Reading nanobody replacements against an ImmA/IrrE family metallo-endopeptidase

A tryptophan in a loop, with acidic residues nearby, was the most distinctive feature of this site on an ImmA/IrrE family metallo-endopeptidase from a Peptococcaceae bacterium. The binder was a nanobody (VHH) of 124 residues. All structures and outcomes here are model predictions, so experiments might show different binding effects.

Target sequence: MIQLHWAINRAFEVLEKYDLWDTYVGLRQLRMICDNQDVYYTTFPFRGRIRERYVRTSDDIKVLTVDRRALGDTAMHKHLIAHGLGHHFLHQGNHCHLHTLYLDKQEIEAEQFAAVLLVPPGVLRSEDSWTPKKIALRCRVPTNVAARRFRIMERVGM

Starting nanobody: QVQLVESGGGLVQAGGSLRLSCAASGRTSRILTIGWFRQAPGKEREFVAAINWYNGKTYYADSVKGRFTISRDNAKNTVYLQMNSLKPEDTAVYYCAALGPYNQDLPPENFSYWGQGTQVTVSS

Computed backbone of the complex, before any changes:
Amino acid sequence: MIQLHWAINRAFEVLEKYDLWDTYVGLRQLRMICDNQDVYYTTFPFRGRIRERYVRTSDDIKVLTVDRRALGDTAMHKHLIAHGLGHHFLHQGNHCHLHTLYLDKQEIEAEQFAAVLLVPPGVLRSEDSWTPKKIALRCRVPTNVAARRFRIMERVGM
Amino acid sequence: QVQLVESGGGLVQAGGSLRLSCAASGRTSRILTIGWFRQAPGKEREFVAAINWYNGKTYYADSVKGRFTISRDNAKNTVYLQMNSLKPEDTAVYYCAALGPYNQDLPPENFSYWGQGTQVTVSS
């Protein structure tokens, strides 16, 4: 309820701040946001189920680490950066692994943020029929991100 | 920053049909909903119908349900109001209006952009 609107509204604010409301959001745009926010982007060959990590240290150093396995898949790569930016914009403190119950809520919020950031309202406004598949192809995002964005459009109205 | 231009008004006999168009231009990607309002002489402006440009959800006043149909063509930035089974009570100036992205309520004071209006006259 309030949580859904909060993460989605924050993504709208970011899209407005960076003038991305009507544009394709690619790796270049995501890296520009990282640079402007002083979030250091790096990669690491994670093992197991870790795909990304966002860390904000006590001295305000912000690092977003993306799994190297994703670099060959632009849709996945964009998703991981946008998800990490979700934690940056929505969640104070470190998001290092392992508080599953509380981080499950924050992971949902980061996913909502990412879906909106990667599929801006102006892109959806450009046509009058969308499906998750069409969104995924048009915006080059993973199918699960496109499906979430579609549900947001249906439920929230944009 | 958004302009709305209505067309399609005119004189029609009761039981007849008219189709109104509302063409939007400018920064239209910031529009959530396009709606139609009408105002008869000596009366307050009243809601007729609206459509959400993103998901296509439609809204109708009770007085027009089943007779009027609102639709959109996003490629043309245009919203249509098909008015069938017209009654003399439908006589009014019809206004197209646009609602911005952060307001979901449909009273006239929430709409930020308005057209100049088009006259619809239904004779008995």

Residues are numbered sequentially along each chain, not by an antibody scheme. The target's tryptophan was W21, and its acidic neighbors were E16 and D22. In the starting design, CDR1 reached all three, while CDR3 lay against the target's F12, E16, W21 and M158. CDR2 covered the target's helical stretch from P121 to R125 and the end of its chain, with framework residues joining in around R125 and D128. Each variant was made from the best design so far and compared with it.

1. If I had to sum up the predicted effect of Y54H, in CDR2, in a word, it'd be better. The tyrosine had rested against the target's P121, L124, R125, G157 and M158. Histidine kept most of that packing, added M153, and hydrogen bonded to the backbone of P121 and G157. A smaller ring with two polar nitrogens plausibly suited this mix of greasy side chains and exposed backbone, at least in the design as it then stood. Y54H was carried forward.

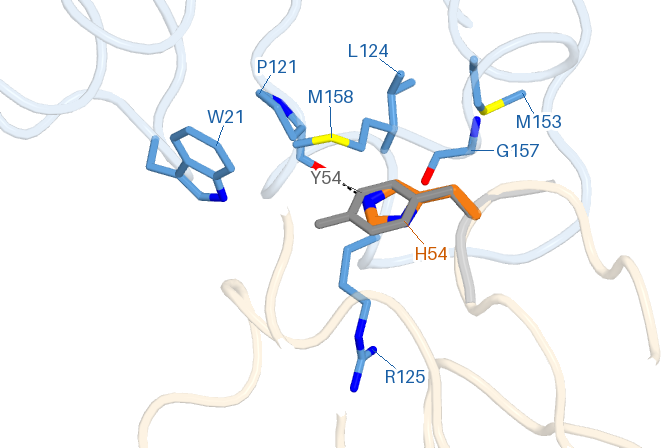
Y54H, with the old side chain in gray, the new one in orange, and target residues including P121, L124, R125, M153, G157 and M158 in blue. Throughout, dashed lines are the polar contacts of just the one model drawn; a bond that most other predictions lack is treated as absent in the text.

2. Think of W53L, next door in CDR2, as a large downgrade to predicted binding. The tryptophan had lain against the target's R125, and with leucine the complex could no longer be modelled with confidence. A broad aromatic ring makes a good partner for arginine's flat, charged end, which leucine cannot imitate. That may have been the loss, though without a reliable structure it remained an inference. W53 stayed.

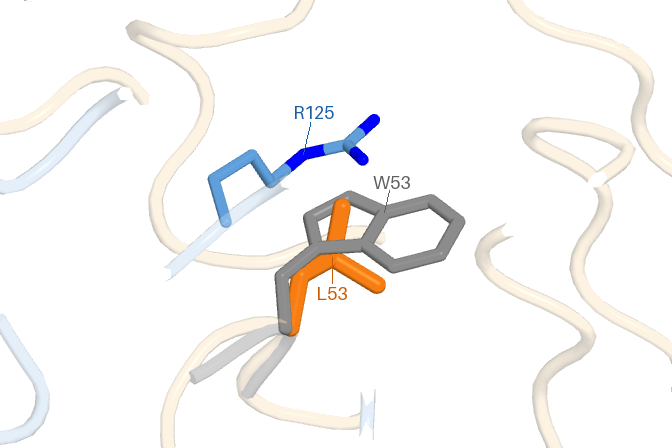
W53L near the target's R125, with the variant laid onto the earlier design's pose.

3. In the T28S variant, predicted recognition of the target was far poorer than in the best design so far. By this stage the CDR1 threonine only grazed the target's R125, and the serine version gave no trustworthy binding pose. So faint a contact did not explain so large a drop. Threonine's extra methyl group restricts the backbone and may have helped shape the loop. T28 was kept.

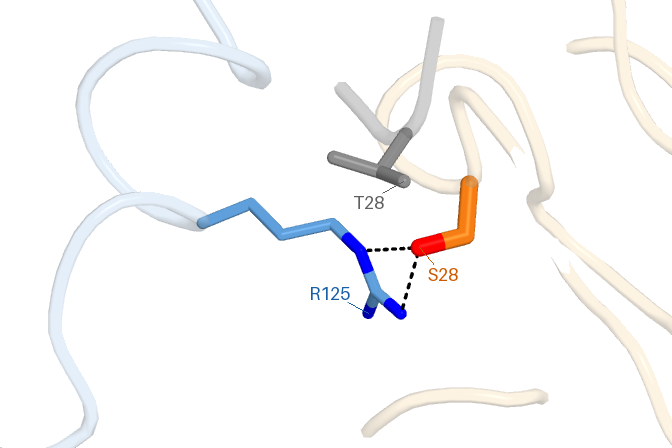
T28S beside the target's R125.

4. My one-word summary of the prediction for Q104Y, in CDR3, would be worse. The glutamine had only brushed the target's I2 and V156. With tyrosine, the nanobody's placement became uncertain, so there were no dependable new contacts to explain the result. The replacement was not carried forward from this variant.

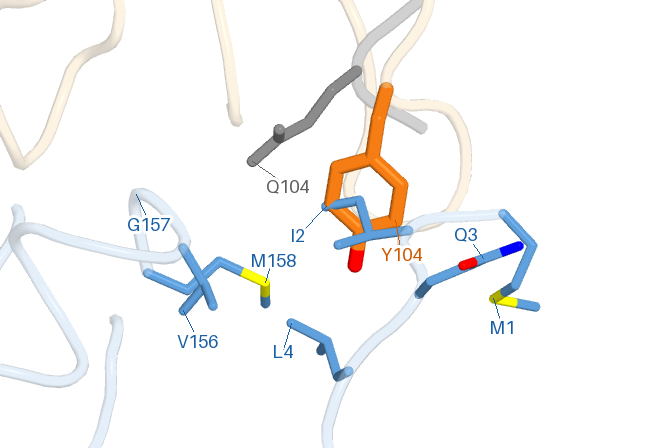
Q104Y laid onto the earlier design's pose, near the target's M1 to L4 and V156 to M158.

5. Think of L32S, in CDR1, as an upgrade to predicted binding. Leucine had been making only glancing contact with the target's G157 and M158, whereas serine settled against M158. Elsewhere, the binder's P101 and Y102 reached the target's F12 and N9, respectively, and framework N74 hydrogen bonded to the target's D128. Some contacts went, including the bond from the binder's H54 to the target's P121. My reading was that a small, uncharged side chain let the surfaces seat a little differently. L32S joined Y54H.

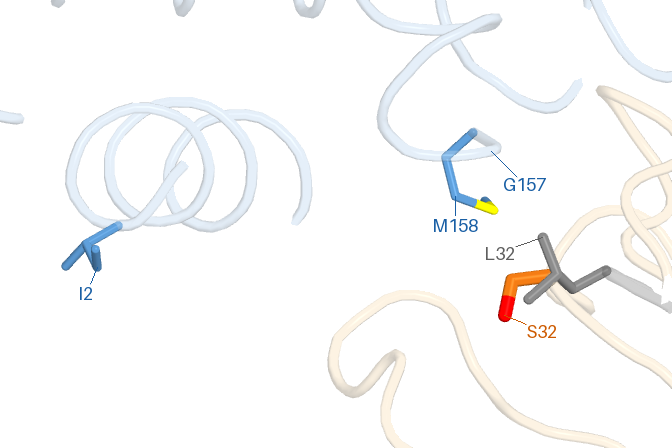
L32S with the target's I2, G157 and M158.

6. With R30Y, also in CDR1, modelled recognition of the target improved over the best design so far. Arginine had packed against the target's E16 and W21 and formed a salt bridge with E16. Tyrosine kept both packing partners and exchanged the salt bridge for a hydrogen bond. A fairly rigid ring could have served W21 better than a flexible arginine, while the hydroxyl still satisfied the glutamate. An acidic target residue evidently did not demand a positive partner here. R30Y was retained.

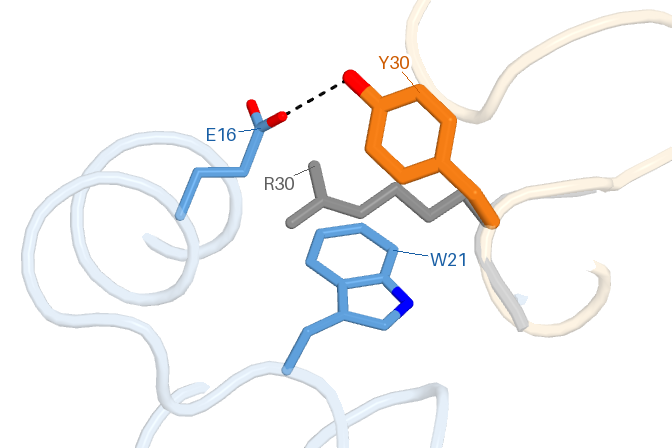
R30Y against the target's E16 and W21.

7. In a word, the forecast for I31Q, in CDR1, was worse. Isoleucine had just skimmed the target's M158, and glutamine just skimmed R125 instead. The framework gained contacts around the target's R125, E127 and D128, but the binder's Y30 lost its hydrogen bond to E16, P101 left F12, and Y102 lost its bond to the backbone of E13. This suggested that the hydrophobic isoleucine supported the loops from behind, and that the framework gains were a poor trade. I31 stayed.

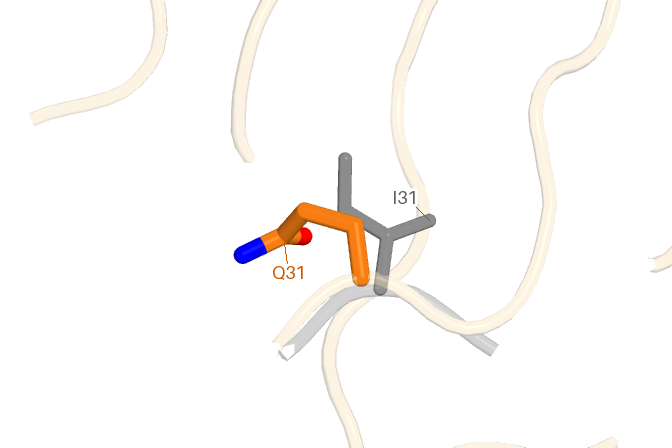
I31Q, with no target residue close enough to be drawn.

8. Count P101Y, in CDR3, as a major downgrade to computed binding. Proline had nestled among the target's F12, W21 and M158. Tyrosine touched all of them and also hydrogen bonded to E16, which looked attractive in isolation. However, the binder's Y30 lost its own bond to E16, and Y102 lost both its packing on F12 and its bond to the backbone of E13. The large ring probably crowded its neighbors, and proline's stiffening of the loop was gone too. P101 was kept.

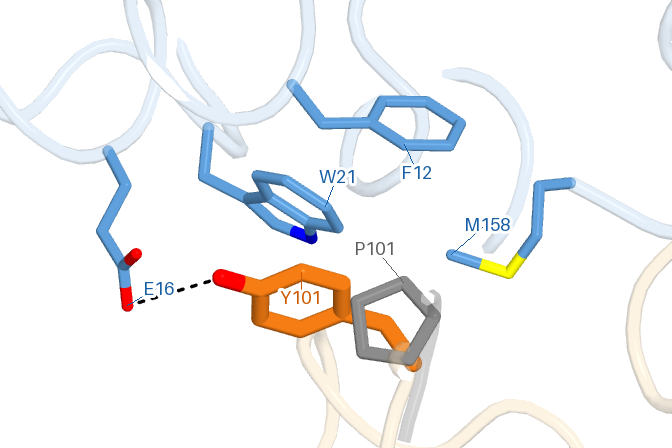
P101Y among the target's F12, E16, W21 and M158.

9. In the Y102W variant, expected recognition of the target fell far below that of the best design so far. This CDR3 tyrosine had lain along the target helix carrying N9, F12, E13 and E16, hydrogen bonding to E16 and to the backbone of E13. Tryptophan kept only the packing with F12 and E13, and the binder's P101 also came away from F12. The bulkier ring, with no hydroxyl at its tip, apparently could not serve both the polar and the hydrophobic parts of this face. Y102 remained.

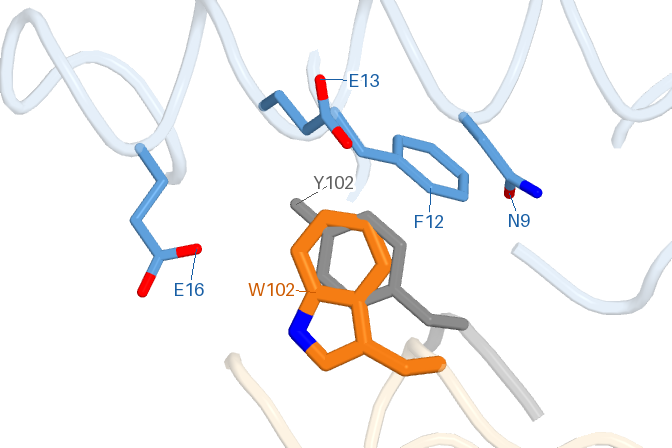
Y102W along the target's N9, F12, E13 and E16.

10. If I had to sum up the prediction for H54Y and Q104Y, made together, in a word, it'd be better. Back in CDR2, Y54 kept the histidine's packing partners, added the target's P121, and hydrogen bonded to the backbone of P121 rather than G157. In CDR3, glutamine had hardly reached the target's H5 and V156, but Y104 packed against H5, N9 and V156 and hydrogen bonded to N9. The binder's R27 also gained a salt bridge to the target's D22. Neither replacement could take the credit alone. Histidine had earlier been preferred at 54, and Q104Y had fared worse by itself, so the result probably depended on the pairing or on the intervening L32S and R30Y. Both replacements were carried forward.

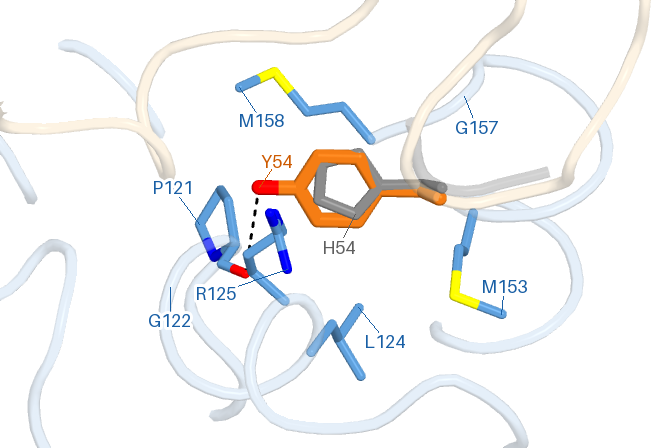
H54Y with the target's P121, G122, L124, R125, M153, G157 and M158.

11. Think of K57I, in CDR2, as a neutral replacement for predicted binding. Lysine had made no lasting contact with the target, and isoleucine came only marginally within reach of its E154. Exchanging a charge for a hydrophobic group seemed to matter little this far out on the rim. The design kept K57.

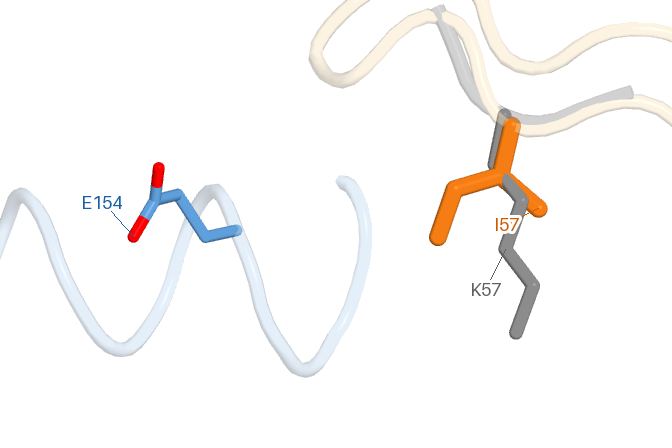
K57I near the target's E154.

12. In the P108E variant, computed recognition of the target was about equal to that of the best design so far. Neither proline nor glutamate at this CDR3 position touched the target consistently, so the new negative charge presumably had nothing there to attract or repel. The replacement was not adopted.

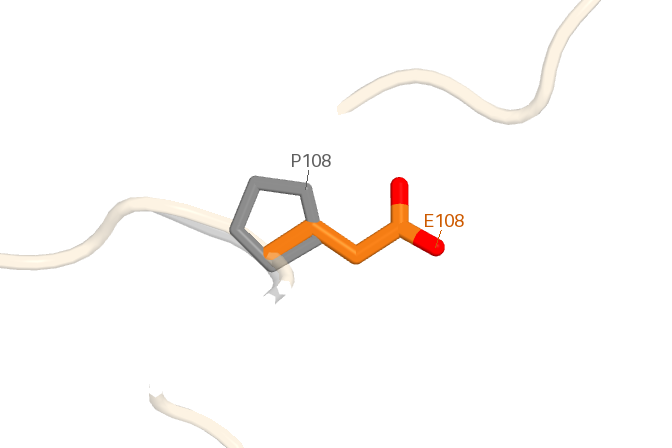
P108E, with no target residue near enough to be shown.

13. For P107L, the adjacent CDR3 position, my word for the predicted effect would be neutral. Both the proline and the leucine stayed clear of the target. Unlike the binder's P101, this proline appeared dispensable, probably because it lay outside the contact surface. With nothing gained, P107 stayed.

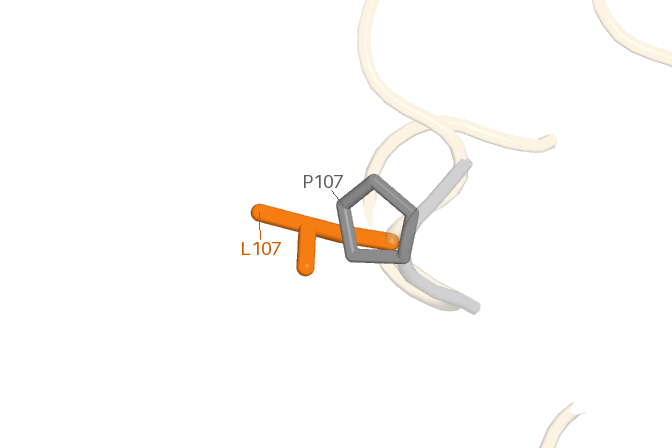
P107L, with no target residue within drawing range.

14. Regard S32D, in CDR1, as a downgrade to modelled binding. Aspartate kept serine's packing against the target's M158 and added a hydrogen bond to its backbone, while the binder's N55 gained one to the backbone of the target's M153. But the binder's N52 lost its hold on the target's G157, and N74 lost its bond to D128. M158 ends the target chain, so a negative charge may have been unwelcome near the terminal carboxylate. Together with the leucine result, this pointed to a small, neutral residue here. S32 was kept.

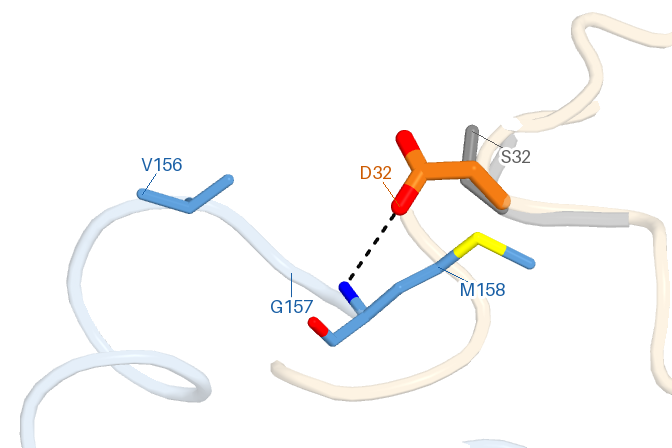
S32D beside the target's V156, G157 and M158.

15. With S29V, in CDR1, predicted recognition of the target was poorer than in the best design so far. Serine had made a backbone hydrogen bond with the target's W21, hydrogen bonded to D22 and touched R125. Valine kept the backbone bond and packed against W21, but gave up D22 and R125. The binder also lost the R27 salt bridge to D22, the Y30 bond to E16 and the N74 backbone bond to R125. Serine's small size and hydroxyl likely helped hold this polar network together. S29 stayed.

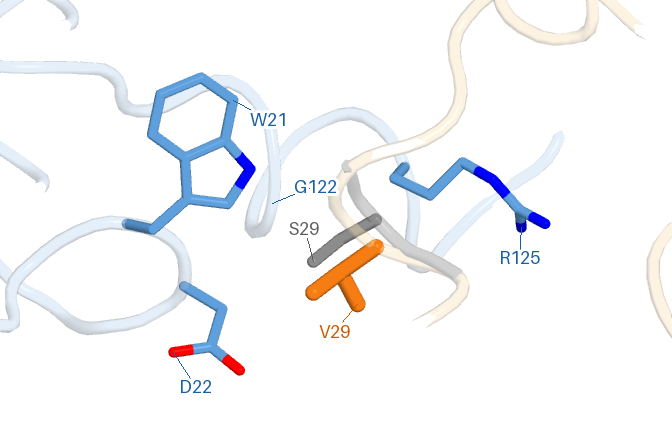
S29V among the target's W21, D22, G122 and R125.

The best design overall was variant 10, which differed from the start by R30Y, L32S and Q104Y, with position 54 back at tyrosine. Its predicted binding was far better than that of the starting nanobody, and its interface was modelled with confidence.

Final nanobody: QVQLVESGGGLVQAGGSLRLSCAASGRTSYISTIGWFRQAPGKEREFVAAINWYNGKTYYADSVKGRFTISRDNAKNTVYLQMNSLKPEDTAVYYCAALGPYNYDLPPENFSYWGQGTQVTVSS

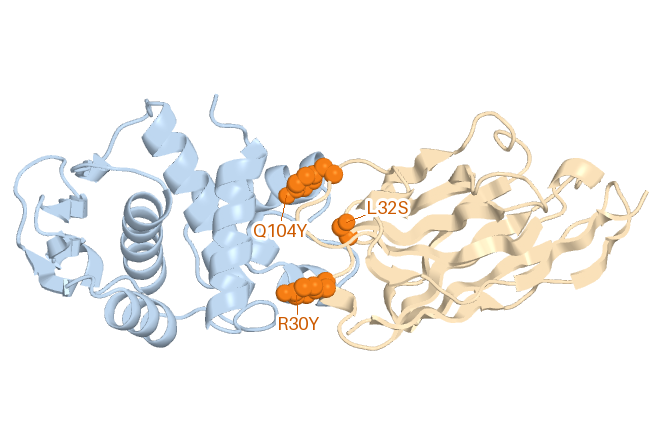
The whole final complex, with the target in pale blue, the binder in pale orange, and the side chains that differ from the start as orange spheres.

As for what this target wants, the predictions favored tyrosines that both packed and hydrogen bonded: the binder's Y30 at the target's E16 and W21, and Y102 along the helix from N9 to E16. Y104 near the target's H5, N9 and V156 was favored only in the later design, alongside Y54. Binder position 54 accepted tyrosine or histidine depending on context, and position 53 favored tryptophan over leucine against the target's R125. Between the rings, compact residues did best: the binder's P101 among the target's F12, W21 and M158, S29 at D22, and a neutral S32 at M158. The binder's R27, N52, N55, N74 and N77 supplied polar contacts, though none was varied.

The predictions argued against larger rings at binder positions 101 and 102, leucine or aspartate at 32, and valine at 29. They also favored leaving T28 and I31 alone despite their faint contacts, while the replacements at 57, 107 and 108 made little difference. Above all, they disfavored buying a new contact at the cost of the neighboring ones, especially around the target's F12 and E16.